Our target was the DNA-binding protein Ner: MSLNKRDMAREDIVAELKKRKISLRSLGRQNGLSPHTLKNALDKSYRNGEIIIAKALGMKPEDVWPSRYQSFHNAA

We started from this antibody Fv: VH: QVQLVQSGAEVKKPGASVKVSCKASGYTGNDMDIHWVRQAPGQGLEWMGWIDPANGDTNYAQKVQGRVTMTADTSTSTAYMDLRSLRSDDTAVYYCAREDDFSPIDVWGQGTTVTVSS VL: DIVMTQTPLSLSVTPGQPASISCKSSQSLLDPQGTYALYWYLQKPGQPPQLLIYEASNRFSGVPDRFSGSGSGTDFTLKISRVEAEDVGIYYCMQQVATPITFGQGTKVEIK

Computed backbone of the complex, before any changes:
Amino acid sequence: MSLNKRDMAREDIVAELKKRKISLRSLGRQNGLSPHTLKNALDKSYRNGEIIIAKALGMKPEDVWPSRYQSFHNAA
Amino acid sequence: QVQLVQSGAEVKKPGASVKVSCKASGYTGNDMDIHWVRQAPGQGLEWMGWIDPANGDTNYAQKVQGRVTMTADTSTSTAYMDLRSLRSDDTAVYYCAREDDFSPIDVWGQGTTVTVSS
Amino acid sequence: DIVMTQTPLSLSVTPGQPASISCKSSQSLLDPQGTYALYWYLQKPGQPPQLLIYEASNRFSGVPDRFSGSGSGTDFTLKISRVEAEDVGIYYCMQQVATPITFGQGTKVEIK
Repeated sequence: MSLNKRDMAREDIVAELKKRKISLRSLGRQNGLSPHTLKNALDKSYRNGEIIIAKALGMKPEDVWPSRYQSFHNAA
Repeated sequence: QVQLVQSGAEVKKPGASVKVSCKASGYTGNDMDIHWVRQAPGQGLEWMGWIDPANGDTNYAQKVQGRVTMTADTSTSTAYMDLRSLRSDDTAVYYCAREDDFSPIDVWGQGTTVTVSS
Repeated sequence: DIVMTQTPLSLSVTPGQPASISCKSSQSLLDPQGTYALYWYLQKPGQPPQLLIYEASNRFSGVPDRFSGSGSGTDFTLKISRVEAEDVGIYYCMQQVATPITFGQGTKVEIK
């Protein structure tokens, strides 16, 4: 039921990573990024960061941020 | 606001060990890294390593690898840096500094002077 | 290790005049996503370092707008448009693209 699907709140994303003992800093380092690059995915579209974060959550990026993966849905 | 308060100055002989503490206040989370940076008299800044108190992960500079242990006690919000087998060129001011997912390395302790002399 | 080279190592500046400090790295500080892990710190006499600029060009909270950072790749610059007496101290660049984290040698800024 895609109508009820909402982006995860940034606080919930961070809390889920924390439960797994994962920080955005450590994910960044493990993926060749500076420690503060991945947090940008929480604020705006950033495809590679979204992939990295979602993988760490065991989710698909479109399930974490449904609103960011619907851009072609309503094109004229 | 986060503040870092470090333990007092130490005078040591070569071959001894020193343990410097760094207590965080004004922040109740455990999801920050604590970096340790030292500065020899009249010299620049030298990074020694970091610890993630939440899981105990550490990363040490090669120059001090094998002589340093960084630990944390989350119940007291205190990080520790234990430097062993001290040499005279370990004489420096030792700083702790914090970083979290949303803040760069922005808050520094006041520094702890460690003097190693015979 | 990434070597960070600052020039000049010392500046004597008349109050109100501009100052410029160069920081060159031995390797690119660009991560694959286009972020420069380059930071500028000021260490005032008798104080710990304080953050001025993060990610090459962003002023940290509370830092006056007379401070600006710029640069790309391996070449970075800190500018102070009008030096004031409170700006005296040693300026360091720092990289965080790779461990060990490394600093430049420092640039001492003094008032003439």

All the structures and binding effects here came from computation, not from measurement.

## Trial 1: L:V97I

We began with L:V97I, at a CDR-L3 valine with no steady target contact. (H: and L: mark the binder's heavy and light chains, each numbered sequentially; target residues have no prefix.) The binder bearing it was predicted to stick better than the starting design. Isoleucine just reached S34, so its extra carbon may have helped. We kept it.

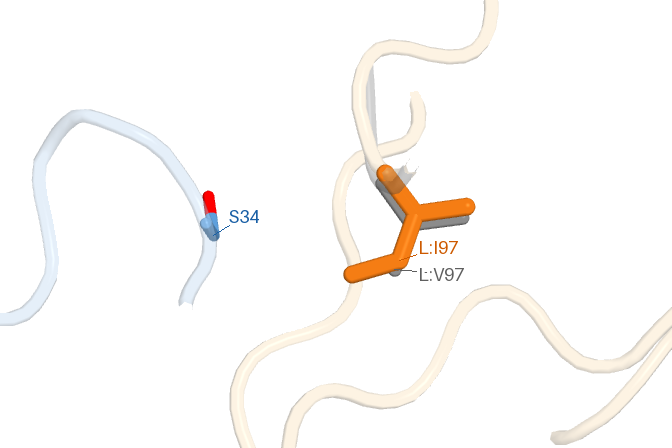
L:V97I beside S34, with the old side chain gray, the new one orange and the target blue. The close-ups each come from a single predicted structure, whose polar contacts are dashed; some don't hold up in repeat predictions, and the text doesn't count them.

## Trial 2: L:D31F

Next came L:D31F. This CDR-L1 aspartate lay against L33 and S34, hydrogen-bonding to T37 and the S34 backbone. The mutation, it seemed, left predicted affinity lower than in the best design so far. Phenylalanine still rested on S34 but made neither hydrogen bond, which probably explained the loss.

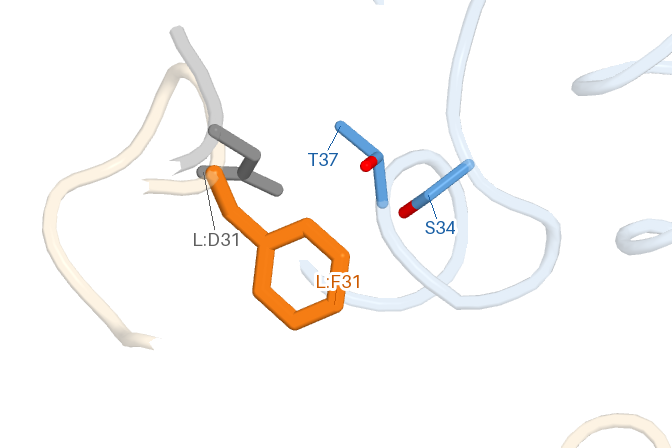
L:D31F near S34 and T37, with the old binder laid onto the new pose.

## Trial 3: H:N55Y/L:D31L/L:Q33D/L:Y39T

Here four residues changed together. H:N55 had grazed K21, L:D31 had bonded to S34 and T37, L:Q33 had leaned on T37 and Y46, and L:Y39 had brushed S34 and H36. What we got was a steep decline in modelled binding. H:Y55 settled against K21 and L:D33 kept its neighbours, but L:L31 made neither hydrogen bond and L:T39 lost touch. The missing bonds were plausible culprits, though no mutation was isolated.

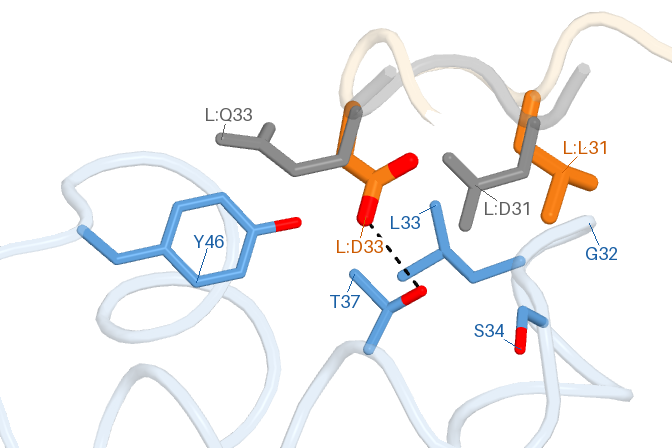
L:D31L/L:Q33D with G32, L33, S34, T37 and Y46.

## Trial 4: L:D31T

What about a small hydroxyl-bearing residue in place of that aspartate, against L33, S34 and T37? With L:D31T, affinity was expected to decrease. Threonine only skimmed S34 and T37, suggesting that polarity was not enough without the carboxylate's reach or charge.

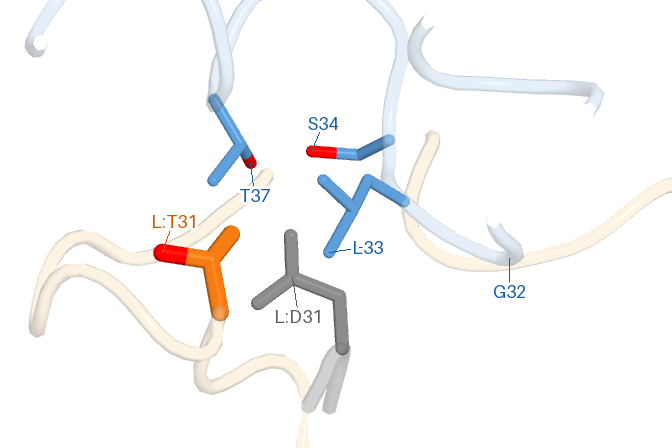
L:D31T with G32, L33, S34 and T37.

## Trial 5: L:Q96E

Back in CDR-L3, L:Q96E replaced a glutamine resting on P35. This binder was predicted to hold the target better than the best design so far. Glutamate stayed on P35, while H:E99 gained a salt bridge to R29 and a hydrogen bond to H36. Extra negative charge probably suited this basic neighbourhood. We carried it forward.

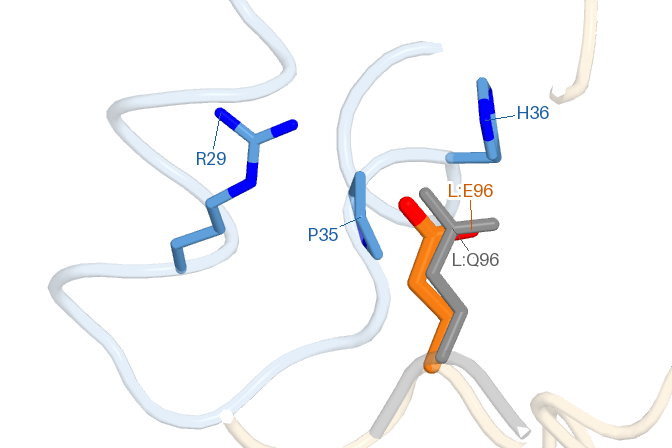
L:Q96E among R29, P35 and H36.

## Trial 6: H:E99Q

H:E99Q neutralized that CDR-H3 glutamate, the partner of R29 and H36. It appeared to leave computed affinity far lower. Glutamine still touched H36, without hydrogen-bonding to it, and the salt bridge to R29 became a plain hydrogen bond. Since the two side chains are nearly the same shape, charge was the likely difference.

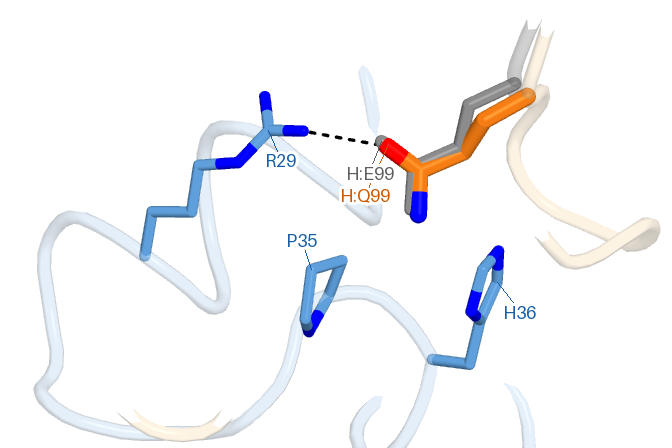
H:E99Q with R29, P35 and H36.

## Trial 7: L:E96M

Then L:E96M put methionine where glutamate lay against P35, and the result was a decline in predicted binding. Methionine made only glancing contact with the proline. Both the looser fit and the missing charge may have mattered.

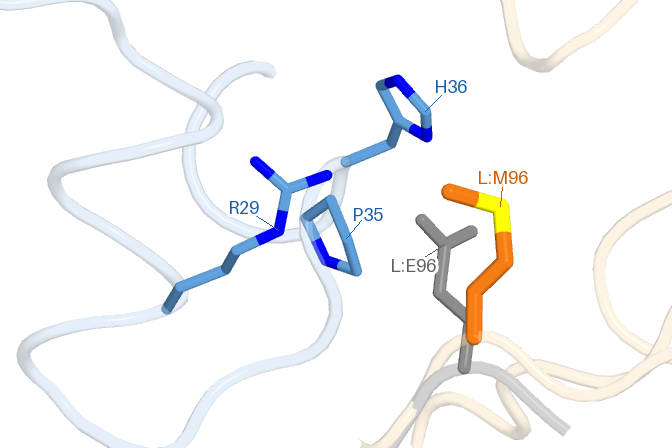
L:E96M near R29, P35 and H36.

## Trial 8: L:E96H

With L:E96H, at that same contact with P35, affinity was forecast to fall. Histidine stayed against the proline, but the H:E99 salt bridge to R29 and the L:T35 hydrogen bond to T37 disappeared. So covering P35 was apparently only part of the job, and the acid seemed to matter too.

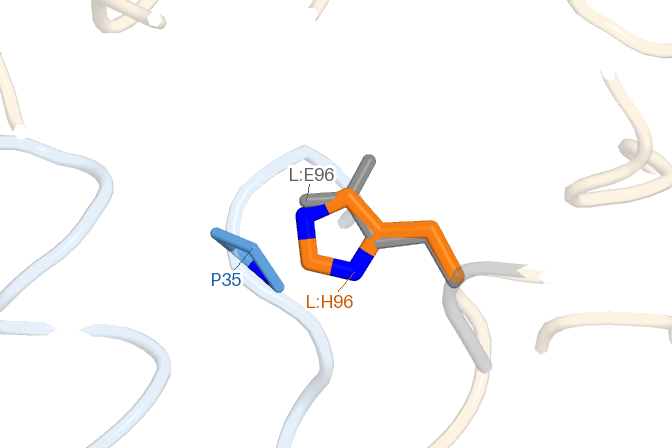
L:E96H beside P35, with the old binder overlaid on the new pose.

## Trial 9: H:D52N/H:N55W/L:Y36N/L:A98H

Before these mutations, H:D52 in CDR-H2 formed a salt bridge with R25, H:N55 brushed K21, and neither light-chain residue had a lasting target contact. The new binder was modelled as sticking better than the best design so far. H:N52 gave up the salt bridge, but H:W55 spread across K18, K21, I22 and S23; L:N36 and L:H98 stayed off the target. A broad ring can cover the greasy stems of lysines, which may explain the gain, although tryptophan was never tested alone. We kept all four.

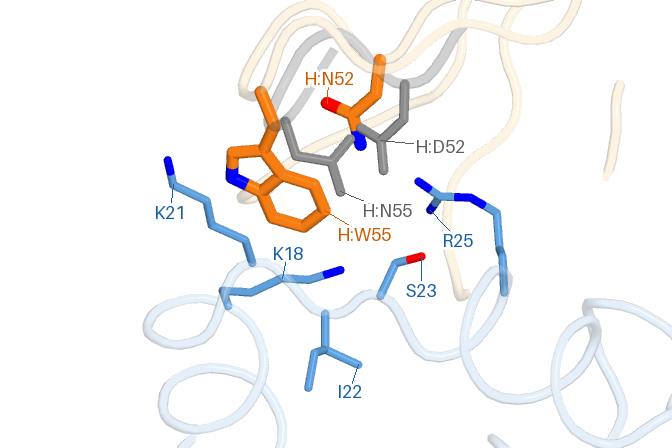
H:D52N/H:N55W with K18, K21, I22, S23 and R25.

## Trial 10: L:D31S

L:D31S returned us to the aspartate bonded to S34 and T37. By the look of it, this left predicted affinity lower. Serine scarcely reached T37, and L:T35 also lost its hydrogen bond there. The shorter, neutral side chain probably could not anchor the loop.

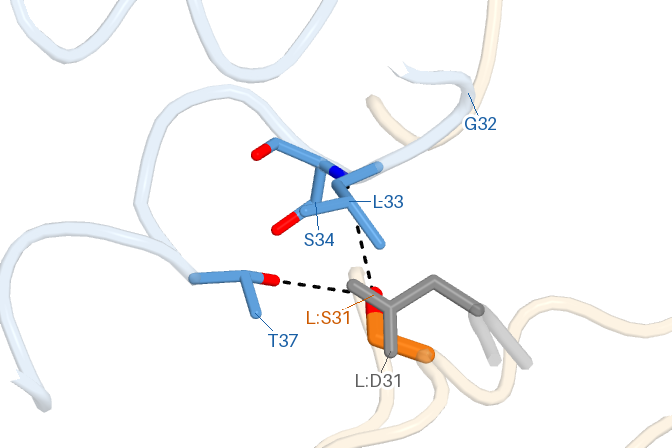
L:D31S with G32, L33, S34 and T37.

## Trial 11: L:D31S/L:A37V/L:Y39F/L:E55D

That same mutation then came with changes at three light contacts: L:A37 by S34, L:Y39 by S34 and H36, and L:E55 by H36 and K39. Together they gave a large drop in computed binding. L:V37 pressed against S34, but L:S31 again lacked the aspartate's bonds, and L:F39 and L:D55 had no stable contact. Several losses may have added up.

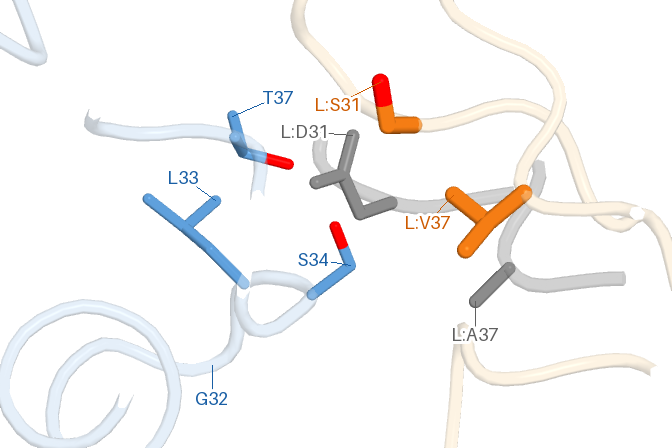
L:D31S/L:A37V near G32, L33, S34 and T37.

## Trial 12: H:D31W/H:D100E/L:D31M/L:Q33K

Now both chains changed at position 31. H:D31 had formed salt bridges with K18 and R25, and L:D31 had bonded to S34 and T37. H:D100 had grazed R25 and H36, while L:Q33 had met T37 and Y46. With this set, affinity was expected to fall sharply. The variant could not be placed reliably on the target, so we had no new contacts to read. Removing two acids and adding a lysine plausibly worked against a basic surface.

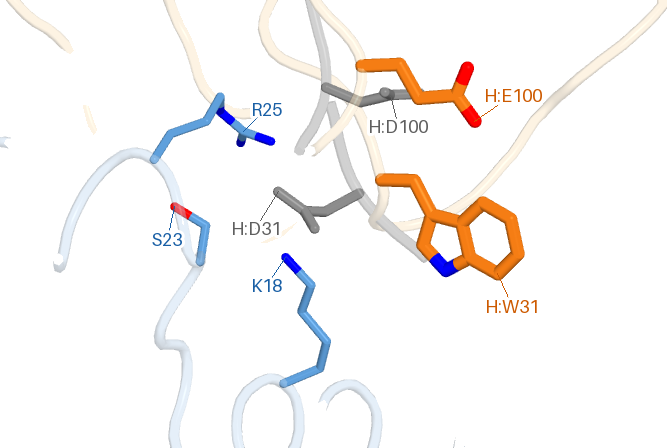
H:D31W/H:D100E near K18, S23 and R25, with the variant laid onto the earlier design's pose.

## Trial 13: L:A37Q

L:A37Q lengthened an alanine that just touched S34. This binder was predicted to stick less well than the best design so far. Glutamine made its own hydrogen bond to S34, but L:D31 lost its bond to the S34 backbone and L:T35 its bond to T37. The newcomer apparently disturbed more than it added.

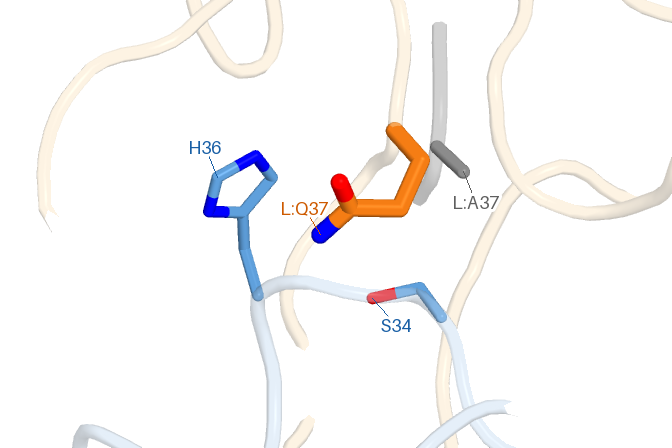
L:A37Q beside S34 and H36.

## Trial 14: H:M32F

In CDR-H1, H:M32F replaced a methionine at the edge of R25. It seemed to leave modelled affinity about where it was. Phenylalanine was just as marginal a contact, suggesting that little depended on this side chain. Methionine stayed.

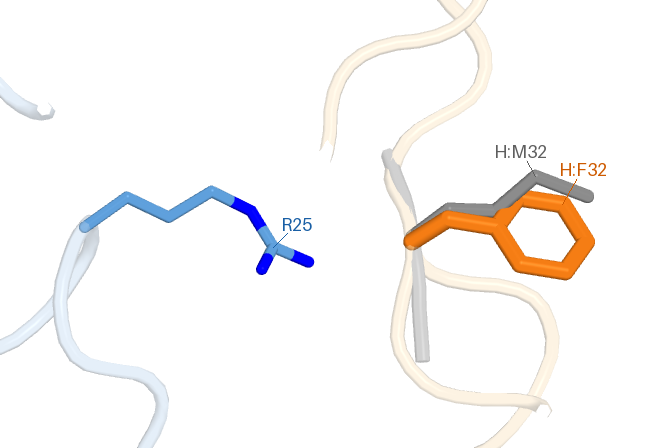
H:M32F beside R25.

## Trial 15: H:M32Y/H:W50E/H:W55E/L:E96Y

Going in, H:M32 brushed R25, H:W50 brushed R29, H:W55 covered K18 and K21 through S23, and L:E96 sat on P35. Introducing the four mutations brought a large decline in predicted binding. Yet H:E50 gained a salt bridge to R29, H:E55 hydrogen-bonded to S23 and S26, and L:Y96 bonded to R29; H:Y32 remained peripheral. Perhaps these polar contacts, which must displace water, could not repay the loss of the broad ring at H:55 and the acid at L:96.

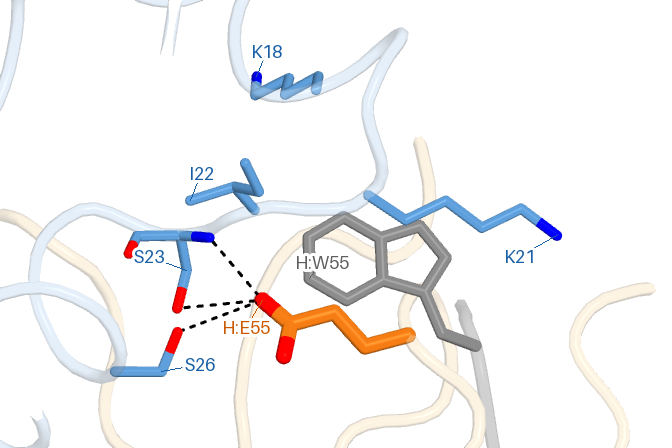
H:W55E with K18, K21, I22, S23 and S26.

## Trial 16: L:Q33D

L:Q33D, this time alone, replaced the glutamine lying against T37 and Y46. Affinity was expected to stay roughly put. Aspartate touched L33 and hydrogen-bonded to Y46 and N48 but left T37, possibly an even trade. That hinted that the other mutations drove the loss in trial 3, albeit in a different background. We retained glutamine.

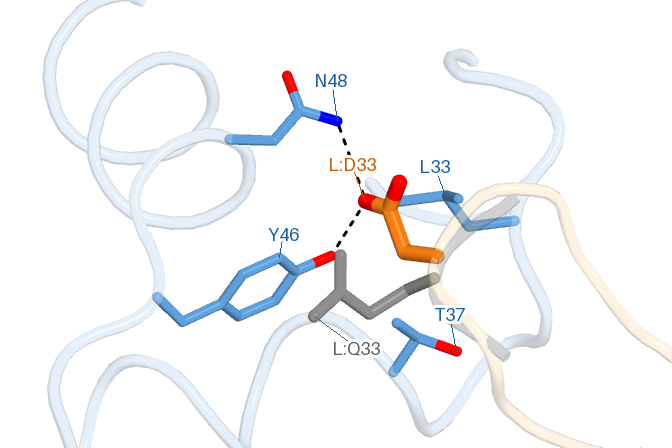
L:Q33D with L33, T37, Y46 and N48.

## What Ner wanted from a binder

The best design overall came from trial 9. It carried H:D52N/H:N55W/L:Y36N/L:Q96E/L:V97I/L:A98H and was predicted to bind far better than the start.

Here was its sequence: VH: QVQLVQSGAEVKKPGASVKVSCKASGYTGNDMDIHWVRQAPGQGLEWMGWINPAWGDTNYAQKVQGRVTMTADTSTSTAYMDLRSLRSDDTAVYYCAREDDFSPIDVWGQGTTVTVSS VL: DIVMTQTPLSLSVTPGQPASISCKSSQSLLDPQGTNALYWYLQKPGQPPQLLIYEASNRFSGVPDRFSGSGSGTDFTLKISRVEAEDVGIYYCMQEIHTPITFGQGTKVEIK

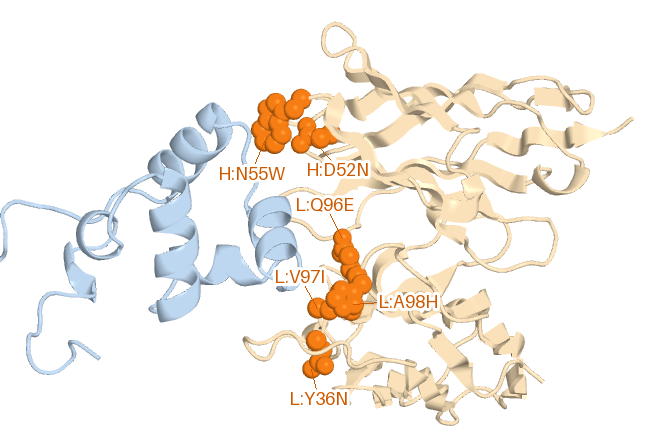
The whole final complex, with the target pale blue, the binder pale orange and side chains that differ from the start as orange spheres.

So what did the predictions favor? First, acids facing the target's basic residues: H:D31 and H:D101 at K18 and R25, H:D33 at R25 and R29, and H:E99 by R25, R29 and H36. Of these, only H:E99 was mutated alone, and even glutamine was a very poor substitute. Glutamate was also preferred at L:96, beside P35, though the acid at H:52 was dispensable in one combination.

Second, they favored aspartate at L:31, hydrogen-bonded to T37 and the S34 backbone. Every variant that replaced it fared worse.

Third, they favored nonpolar bulk in particular places: isoleucine at L:97 by S34 and, as part of a group, tryptophan at H:55 over K18 and K21 through S23. H:F102, never varied, lay against V14, K39 and L42.

And they argued against neutralizing H:E99 or L:E96, crowding the CDR-L1 hydrogen bonds from L:37, or assuming that a new polar contact was a gain before asking what it had displaced.